The target is a NUDIX domain-containing protein from Planomicrobium sp. YIM 101495: MRNDKEEGDDQLSYREQLRQRVGQAPLLLVKATVAVLDKRHRILLVKREQDAEWNIPEGFMELKETAEETGQRIVFTLAGLKLGELGLLGVYSGEQYYTVSEQGEATYPVILNFVSKDIKEIPNEPQHTEAIEARFFPLDQLPAETAQLANEVIQQYGPAFF

The starting design is a 70-residue minibinder: GKVQLELSFPAKETGKKKRISVSVDKKNARKDIPALVQKIKKKIERYGLEDVSDEELKKILEKMIERLEQ

Computed backbone of the complex, before any changes:
Amino acid sequence: MRNDKEEGDDQLSYREQLRQRVGQAPLLLVKATVAVLDKRHRILLVKREQDAEWNIPEGFMELKETAEETGQRIVFTLAGLKLGELGLLGVYSGEQYYTVSEQGEATYPVILNFVSKDIKEIPNEPQHTEAIEARFFPLDQLPAETAQLANEVIQQYGPAFF
Amino acid sequence: GKVQLELSFPAKETGKKKRISVSVDKKNARKDIPALVQKIKKKIERYGLEDVSDEELKKILEKMIERLEQ
């Protein structure tokens, strides 16, 4: 189809492209979260350079991928873990997840909460240009800096993880 | 019901902006501003972020809450 693309278009996420076009208008976006559990029954949390708090891996769905592929990509990008199968814990949406930044940007996410115990491999050549911390924590010893929404997900679905 | 506010503050040691989030009850958001200020200041202190005056936080929260009411 196309043999050459503008570099900026290939680097921008779908969400970023929408923001450039519509500014601060509320966006309805699909977001995945993935509760990754290891064989020792610990949960993967991540803390990006721009975040003060630990979270369950999360990110927005891009065009041309399935919801499962979104979850797999997010965990691979943030933690370098290749996942196999994902299970769907639930779908959450509506006003209680409406999020506003101090710059006035607003998002209504449709949140797909996944779980996976199916860690396949660590990639040989992870490509991370940002500082991202990723660690497994026992479910009863989460860091004090764990985000409130992440704590609520863990509390609600903790029994279902097993 | 509850909604989410995302705010960013510079870290004291690096100057890099760090994001926090707080939940607020949309119906009572304006009434809850003093409690939100204290909740945010606790996180700022706990996470080693640059302090912000109560008055500046109140102004930020009022603007964000106006956005929620649209």
């Amino acid at each position: 189809m196309r043999n050459d693309k503008e570099e900026g278009d290939d680097q921008l996420s779908y969400r970023e492209q929408l923001r450039q076009r519509v500014g601060q208008a509320p966006l309805l976006l699909v977001k995945a979260t993935v509760a990754v559990l290891d064989k020792r029954h610990r949960i993967l949390l991540v803390k990006r350079e721009q975040d003060a708090e630990w979270n369950i891996p999360e990110g927005f769905m891009e065009l041309k991928e399935t919801a499962e592929e979104t979850g797999q990509r997010i965990v691979f990008t943030l933690a370098g873990l290749k996942l196999g199968e994902l299970g769907l814990l639930g779908v959450y949406s509506g006003e209680q997840y409406y999020t506003v930044s101090e710059q006035g940007e607003a998002t209504y996410p449709v949140i797909l909460n996944f779980v996976s115990k199916d860690i396949k491999e660590i990639p040989n050549e992870p490509q991370h240009t940002e500082a991202i911390e990723a660690r497994f924590f026992p479910l009863d010893q989460l860091p004090a800096e764990t985000a409130q929404l992440a704590n609520e997900v863990i509390q609600q679905y903790g029994p279902a993880f097993f | 019901g509850k909604v989410q506010l995302e705010l960013s503050f510079p870290a004291k040691e690096t100057g890099k902006k760090k994001r926090i989030s707080v939940s607020v009850d949309k119906k009572n958001a304006r009434k809850d501003i003093p409690a939100l200020v204290q909740k945010i200041k606790k996180k700022i202190e706990r996470y080693g972020l640059e302090d912000v005056s109560d008055e500046e936080l109140k102004k930020i929260l009022e603007k964000m809450i106006e956005r929620l009411e649209q």

The site has two main parts. The binder's first strand pairs with the target backbone from Tyr98 to Glu102, and its second helix rests against the same stretch. Its second strand follows an acidic target loop, Glu49 to Glu53, which its first helix also reaches.

The structures are predictions, and every change in binding comes from a computational model's assessment of them, not from measurement. Each trial is compared with the parent sequence, meaning the best design up to that point.

Trial 1 is Tyr47Gln, in the binder's first helix. The tyrosine lies against target Ala52, Glu53 and Glu145 and hydrogen bonds to Glu53. The mutant ranks worse. Glutamine still reaches Ala52 and Glu145 but loses Glu53, which suggests that the long aromatic side chain supplies a reach and surface that a flexible amide cannot.

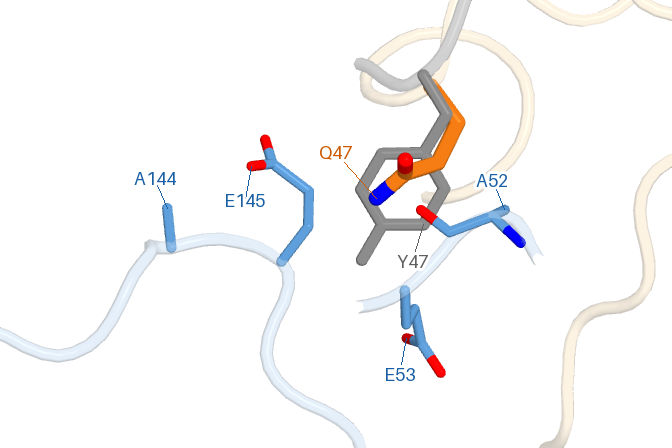
Tyr47Gln beside target Ala52, Glu53, Ala144 and Glu145, with the old side chain in gray, the new one in orange and target residues in blue. In every panel, a dashed line is a polar contact in that particular model; the discussion ignores those that don't recur across predictions.

Trial 2 makes Ser8Ile in the first strand, where the serine has a backbone hydrogen bond to target Glu102. This ranks worse than the parent sequence. The bond survives and binder Ile60 gains contact with Glu102, but binder Lys18 and Arg19 lose packing against the acidic loop. The bulky, branched side chain may shift how the binder sits.

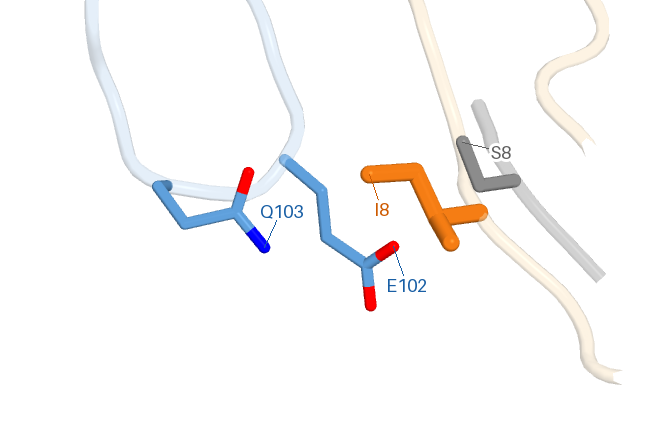
Ser8Ile, shown with target Glu102 and Gln103.

Trial 3 combines Gln4Asn in the first strand with Lys26Arg in a loop. Gln4 pairs its backbone with target Tyr98 and Val100, hydrogen bonds to the Gln96 backbone and touches Thr99 and Leu149, while Lys26 forms a salt bridge with target Glu95. The pair ranks better, and both mutations enter the parent sequence.

Asn4 gives up Leu149 but keeps the rest and adds a side-chain hydrogen bond to the Tyr98 backbone. Arg26 retains the salt bridge and also lies against Glu95 and Tyr98. A shorter amide may fit the target backbone more neatly, and arginine's flat tip offers more packing surface, but this trial cannot divide the credit.

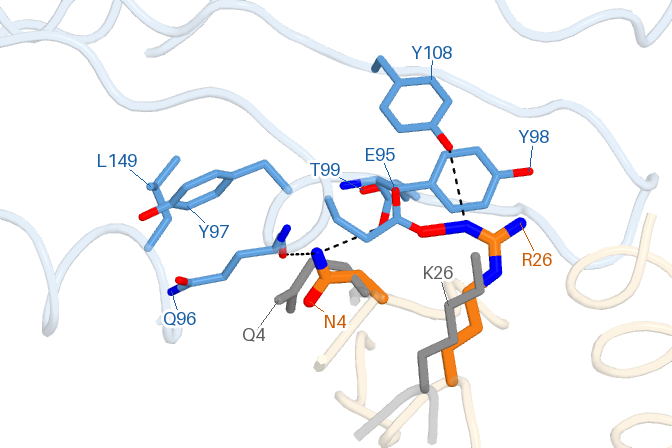
Gln4Asn and Lys26Arg, with target Glu95 to Thr99, Tyr108 and Leu149.

Trial 4 pairs Asn4Leu with Lys18Arg. The Asn4 side chain bonds to the target backbone at Gln96 and Tyr98, while Lys18, in the second strand, bonds to the backbone of target Glu49 and touches Ala52. The result ranks far worse. Leucine preserves the strand pairing, but its side chain cannot hydrogen bond. Arg18 adds a bond to the target's Asp51 backbone, yet brings its positive charge near target Lys47, and binder Val3 loses contact with Glu95. Both the missing amide and charge repulsion could contribute.

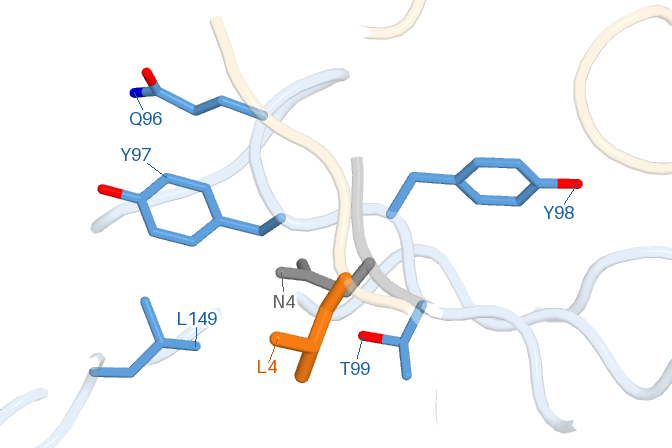
Asn4Leu, with target Gln96 to Thr99 and Leu149.

Trial 5 changes only Asn4Ser, replacing the amide that bonds to target Gln96 and Tyr98. It ranks worse. Strand pairing and the Thr99 contact remain, but the side-chain hydrogen bonds disappear. Being polar is apparently not enough here, probably because serine is too short to bridge the same gap.

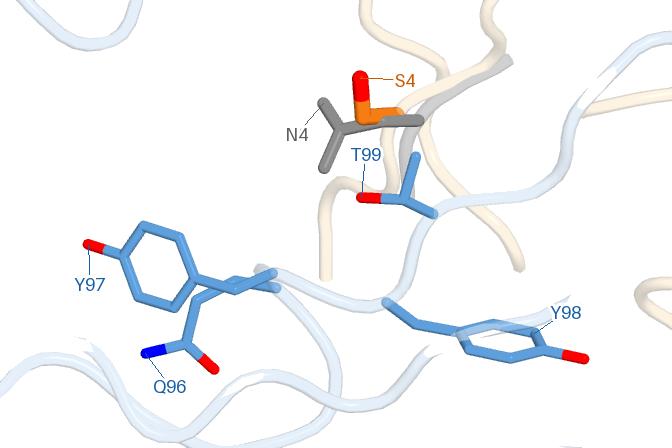
Asn4Ser, with target Gln96, Tyr97, Tyr98 and Thr99.

Trial 6 is Lys17Arg, at a second-strand position that only grazes target Glu49 and Gln50. The ranking is essentially unchanged, so the parent sequence keeps lysine. Arginine brushes the same residues and Glu102 without a firm interaction, as might be expected of a conservative swap at the edge of an interface.

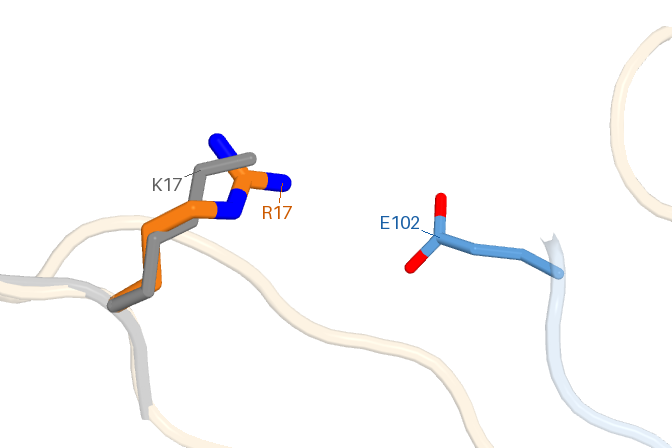
Lys17Arg, shown with target Glu102.

Trial 7 makes Arg67Val in the second helix. The arginine hydrogen bonds to the target backbone at Gln24 and Gly104 and rests against Val100. Valine ranks better and is carried forward. It keeps only the Val100 contact, so the contacts alone do not explain the gain. One possibility is that a compact nonpolar group suits this patch, while arginine's hydrogen bonds do too little to repay pinning down a long, charged side chain.

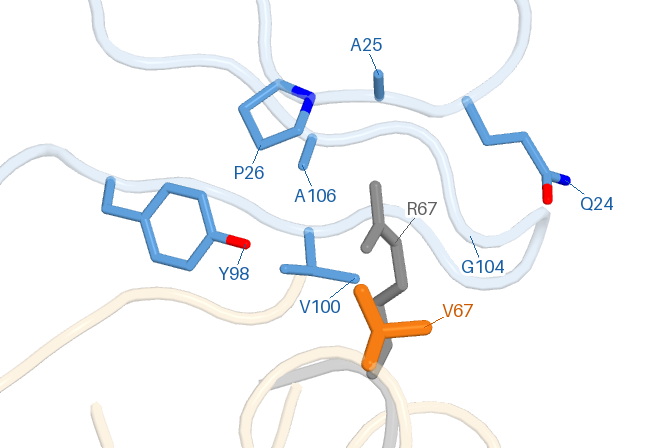
Arg67Val among target residues including Gln24, Tyr98, Val100 and Gly104.

Trial 8 brings together Val3Ile and Lys18Tyr. Val3, in the first strand, sits against target Glu95 and Tyr98, and in the current parent sequence Lys18 has just its bond to the Glu49 backbone. This design ranks far worse. Ile3 keeps the same partners, whereas Tyr18 trades the hydrogen bond for contact with target Asp51 and Ala52. Putting a bulky neutral ring beside the acidic loop may be costly, or isoleucine may crowd its site. The two effects are not separated.

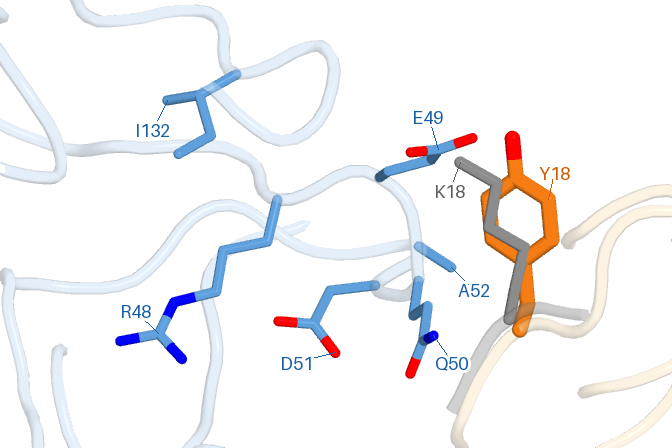
Lys18Tyr, with target Arg48 to Ala52 and Ile132.

Trial 9 tests Ser8Asn with Lys18Arg, at the positions that hydrogen bond to target Glu102 and Glu49, respectively. Together they rank worse. Asn8 makes the same backbone bond as serine, and Arg18 bonds to the Glu49 and Asp51 backbones while again approaching target Lys47. From this pair alone, either that like charge or the extra bulk at position 8 could be responsible.

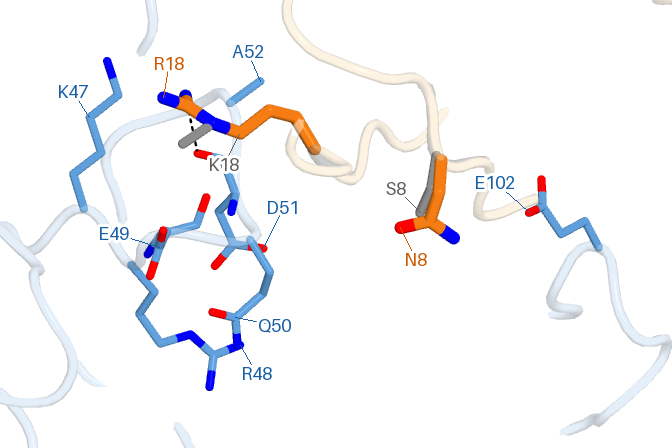
Lys18Arg and Ser8Asn, with target Lys47 to Ala52 and Glu102.

Trial 10 combines Leu7Phe and Tyr47Asn. Leu7, in the first strand, has only marginal contact with target Glu102, while Tyr47 engages Ala52, Glu53 and Glu145. The double mutant ranks worse. Phe7 remains peripheral, and Asn47 holds on to Ala52 alone. Losing the tyrosine is the likelier cause, given trial 1, although an effect of phenylalanine cannot be excluded.

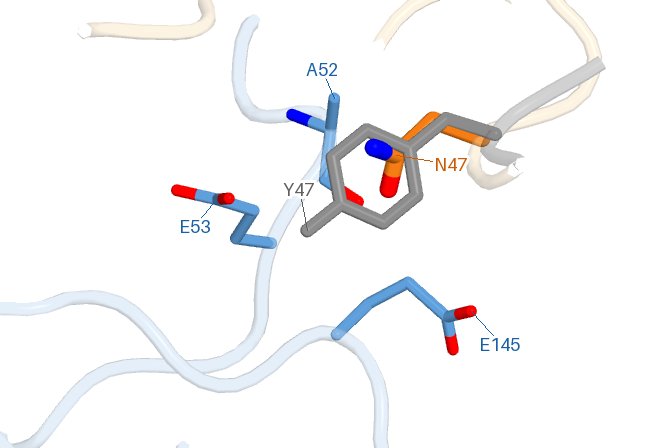
Tyr47Asn, with target Ala52, Glu53 and Glu145.

Trial 11 takes Lys18Arg by itself, replacing the lysine that bonds to the target's Glu49 backbone. It ranks about level with the parent sequence and is not kept. Arginine preserves that bond and adds packing against Asp51 and Ala52, perhaps offset by its closeness to target Lys47. This points toward Ser8Asn as the problem in trial 9 and, less directly, Asn4Leu in trial 4, though mutations need not act additively.

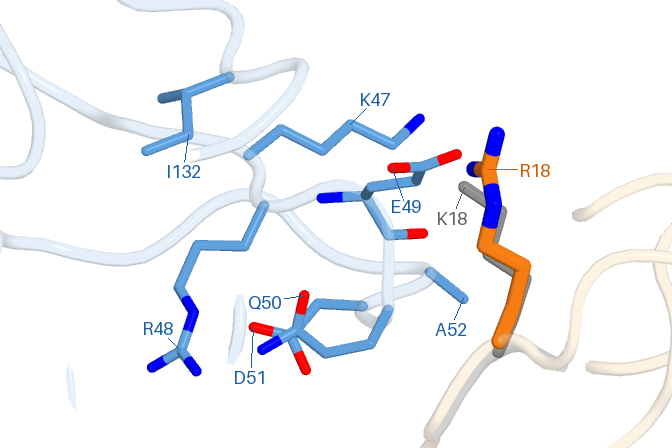
Lys18Arg, with target Lys47 to Ala52 and Ile132.

Trial 12 is Lys2Arg, near the start of the first strand, where lysine only skims target Glu95 and Gln96. The ranking hardly moves, and lysine stays. Arginine is just as loosely engaged, so exchanging one positive side chain for another probably changes little for the target.

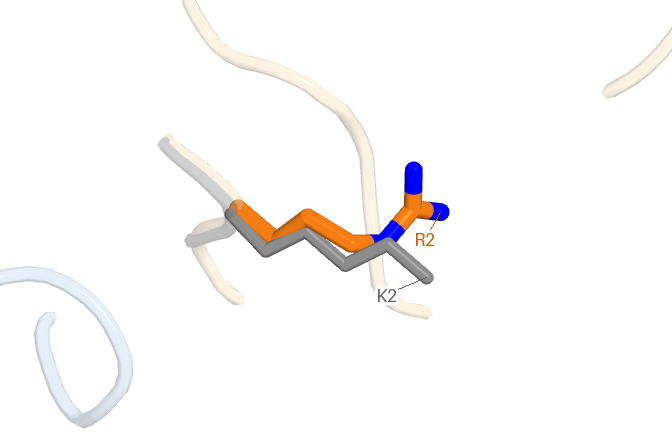
Lys2Arg, with no target residue close enough to be drawn.

Trial 13 pairs Ser8Asn with Ser21Pro. Ser8 has its backbone bond to target Glu102, and Ser21, in the second strand, has no consistent target partner. The combination ranks worse. Asn8 adds a hydrogen bond to Glu102, binder Leu7 settles against that same residue, and Pro21 just reaches target Glu53, so the new contacts do not account for the drop. Proline lacks a backbone NH and may distort the strand, and Asn8 is already under suspicion from trial 9.

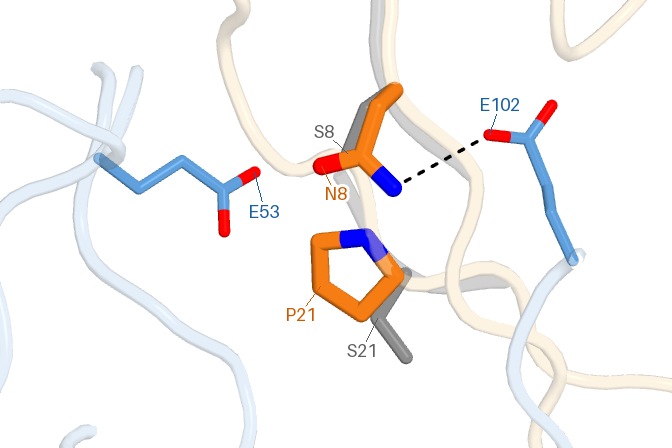
Ser8Asn and Ser21Pro, with target Glu53 and Glu102.

Trial 14 makes Asn4Glu, at the residue whose amide bonds to the backbone of target Gln96 and Tyr98. Glutamate ranks far worse. As with serine and leucine, strand pairing and the Thr99 contact persist while the side-chain bonds vanish. A carboxylate cannot donate hydrogen bonds to backbone carbonyls, and placing negative charge near them may explain why it fares more poorly than serine.

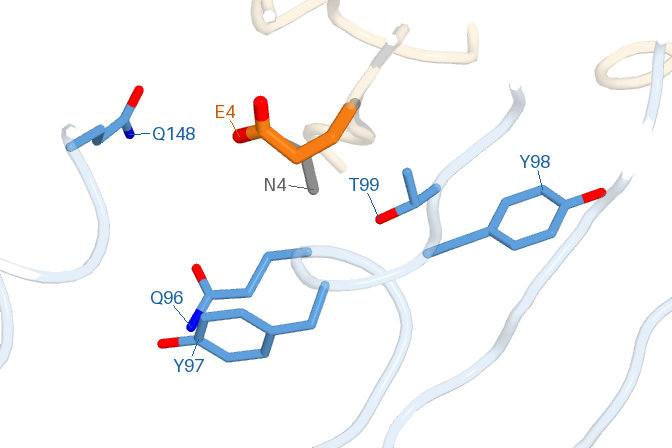
Asn4Glu, with target Gln96 to Thr99 and Gln148.

Trial 15 combines Asn4Gln, which restores the starting residue, with Lys18Met. The outgoing side chains bond to the target backbone, Asn4 at Gln96 and Tyr98 and Lys18 at Glu49. This version ranks worse. Gln4 keeps the side-chain bond to Gln96 but not the one to Tyr98, and binder Lys2 gains a backbone bond with Gln96. Met18 loses the Glu49 bond and lies along Gln50, Asp51 and Ala52. That fits a preference for asparagine at position 4, but methionine may share the blame.

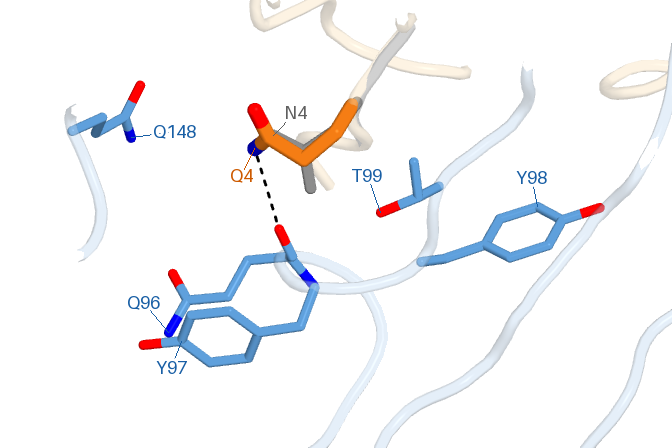
Asn4Gln, with target Gln96 to Thr99 and Gln148.

Trial 16 is Lys18Thr, replacing the charged side chain that reaches the target's Glu49 backbone. It ranks about the same, leaving the parent sequence as it is. Threonine loses the bond and touches Asp51 and Ala52 instead. Neither the charge nor that bond seems essential, so their loss alone is unlikely to explain trials 8 and 15. Side-chain shape or the accompanying mutations are more plausible causes.

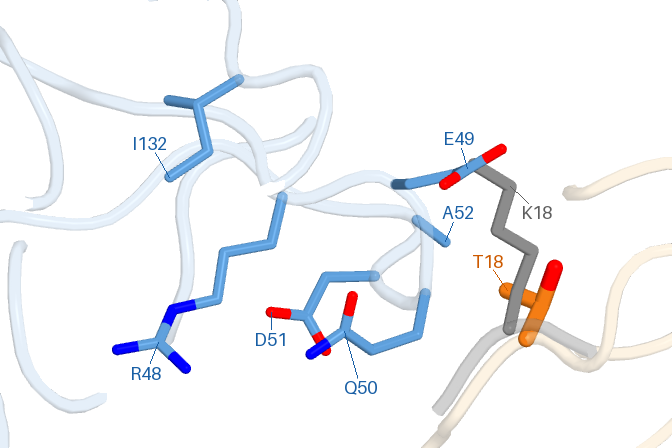
Lys18Thr, with target Arg48 to Ala52 and Ile132.

The best design overall carries Gln4Asn, Lys26Arg and Arg67Val. It ranks far better than the starting design, and its interface is predicted with confidence.

Its sequence is: GKVNLELSFPAKETGKKKRISVSVDRKNARKDIPALVQKIKKKIERYGLEDVSDEELKKILEKMIEVLEQ

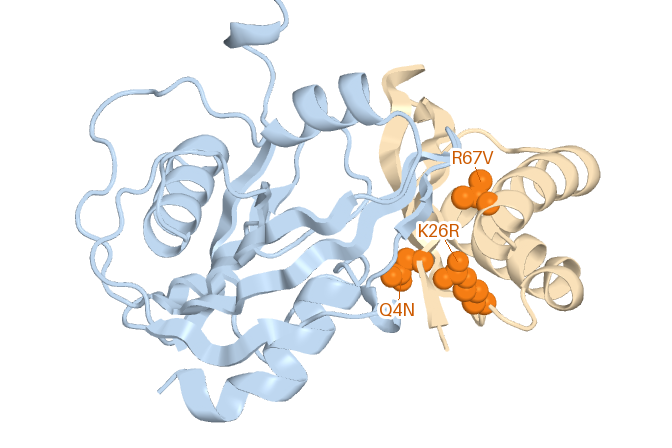
The whole final complex, with the target in pale blue, the binder in pale orange and side chains that differ from the start as orange spheres.

For this target, the predictions favor a binder that pairs backbones on both sides of the site: binder residues 4 and 6 with target Tyr98, Val100 and Glu102, and binder Arg19 with target Gln50 and Ala52. The clearest side-chain preferences are asparagine at position 4, whose short amide reaches the target backbone, and tyrosine at 47, which spans target Ala52, Glu53 and Glu145. Compact, nonpolar valine is preferred to arginine at 67, where it joins binder Leu68 against target Val100. Small serine does best among the residues tried at 8.

The favored design also meets the target's acidic residues with positive charge. Binder Arg26 forms a salt bridge with Glu95 and contacts Tyr98 and Tyr108, though its benefit is seen only together with Asn4. Binder Lys16, Arg19 and Lys43 pair with Glu49, Asp51 and Glu53, respectively, but no trial tests them. Positions 2 and 17 accept lysine or arginine, and 18 accepts either of those or threonine, with little predicted effect.

The predictions argue against leucine, serine or glutamate at position 4, smaller amides at 47 and added bulk at 8. Proline at 21 and the pairing of Ile3 with Tyr18 also look unfavorable, although that evidence comes only from double mutants.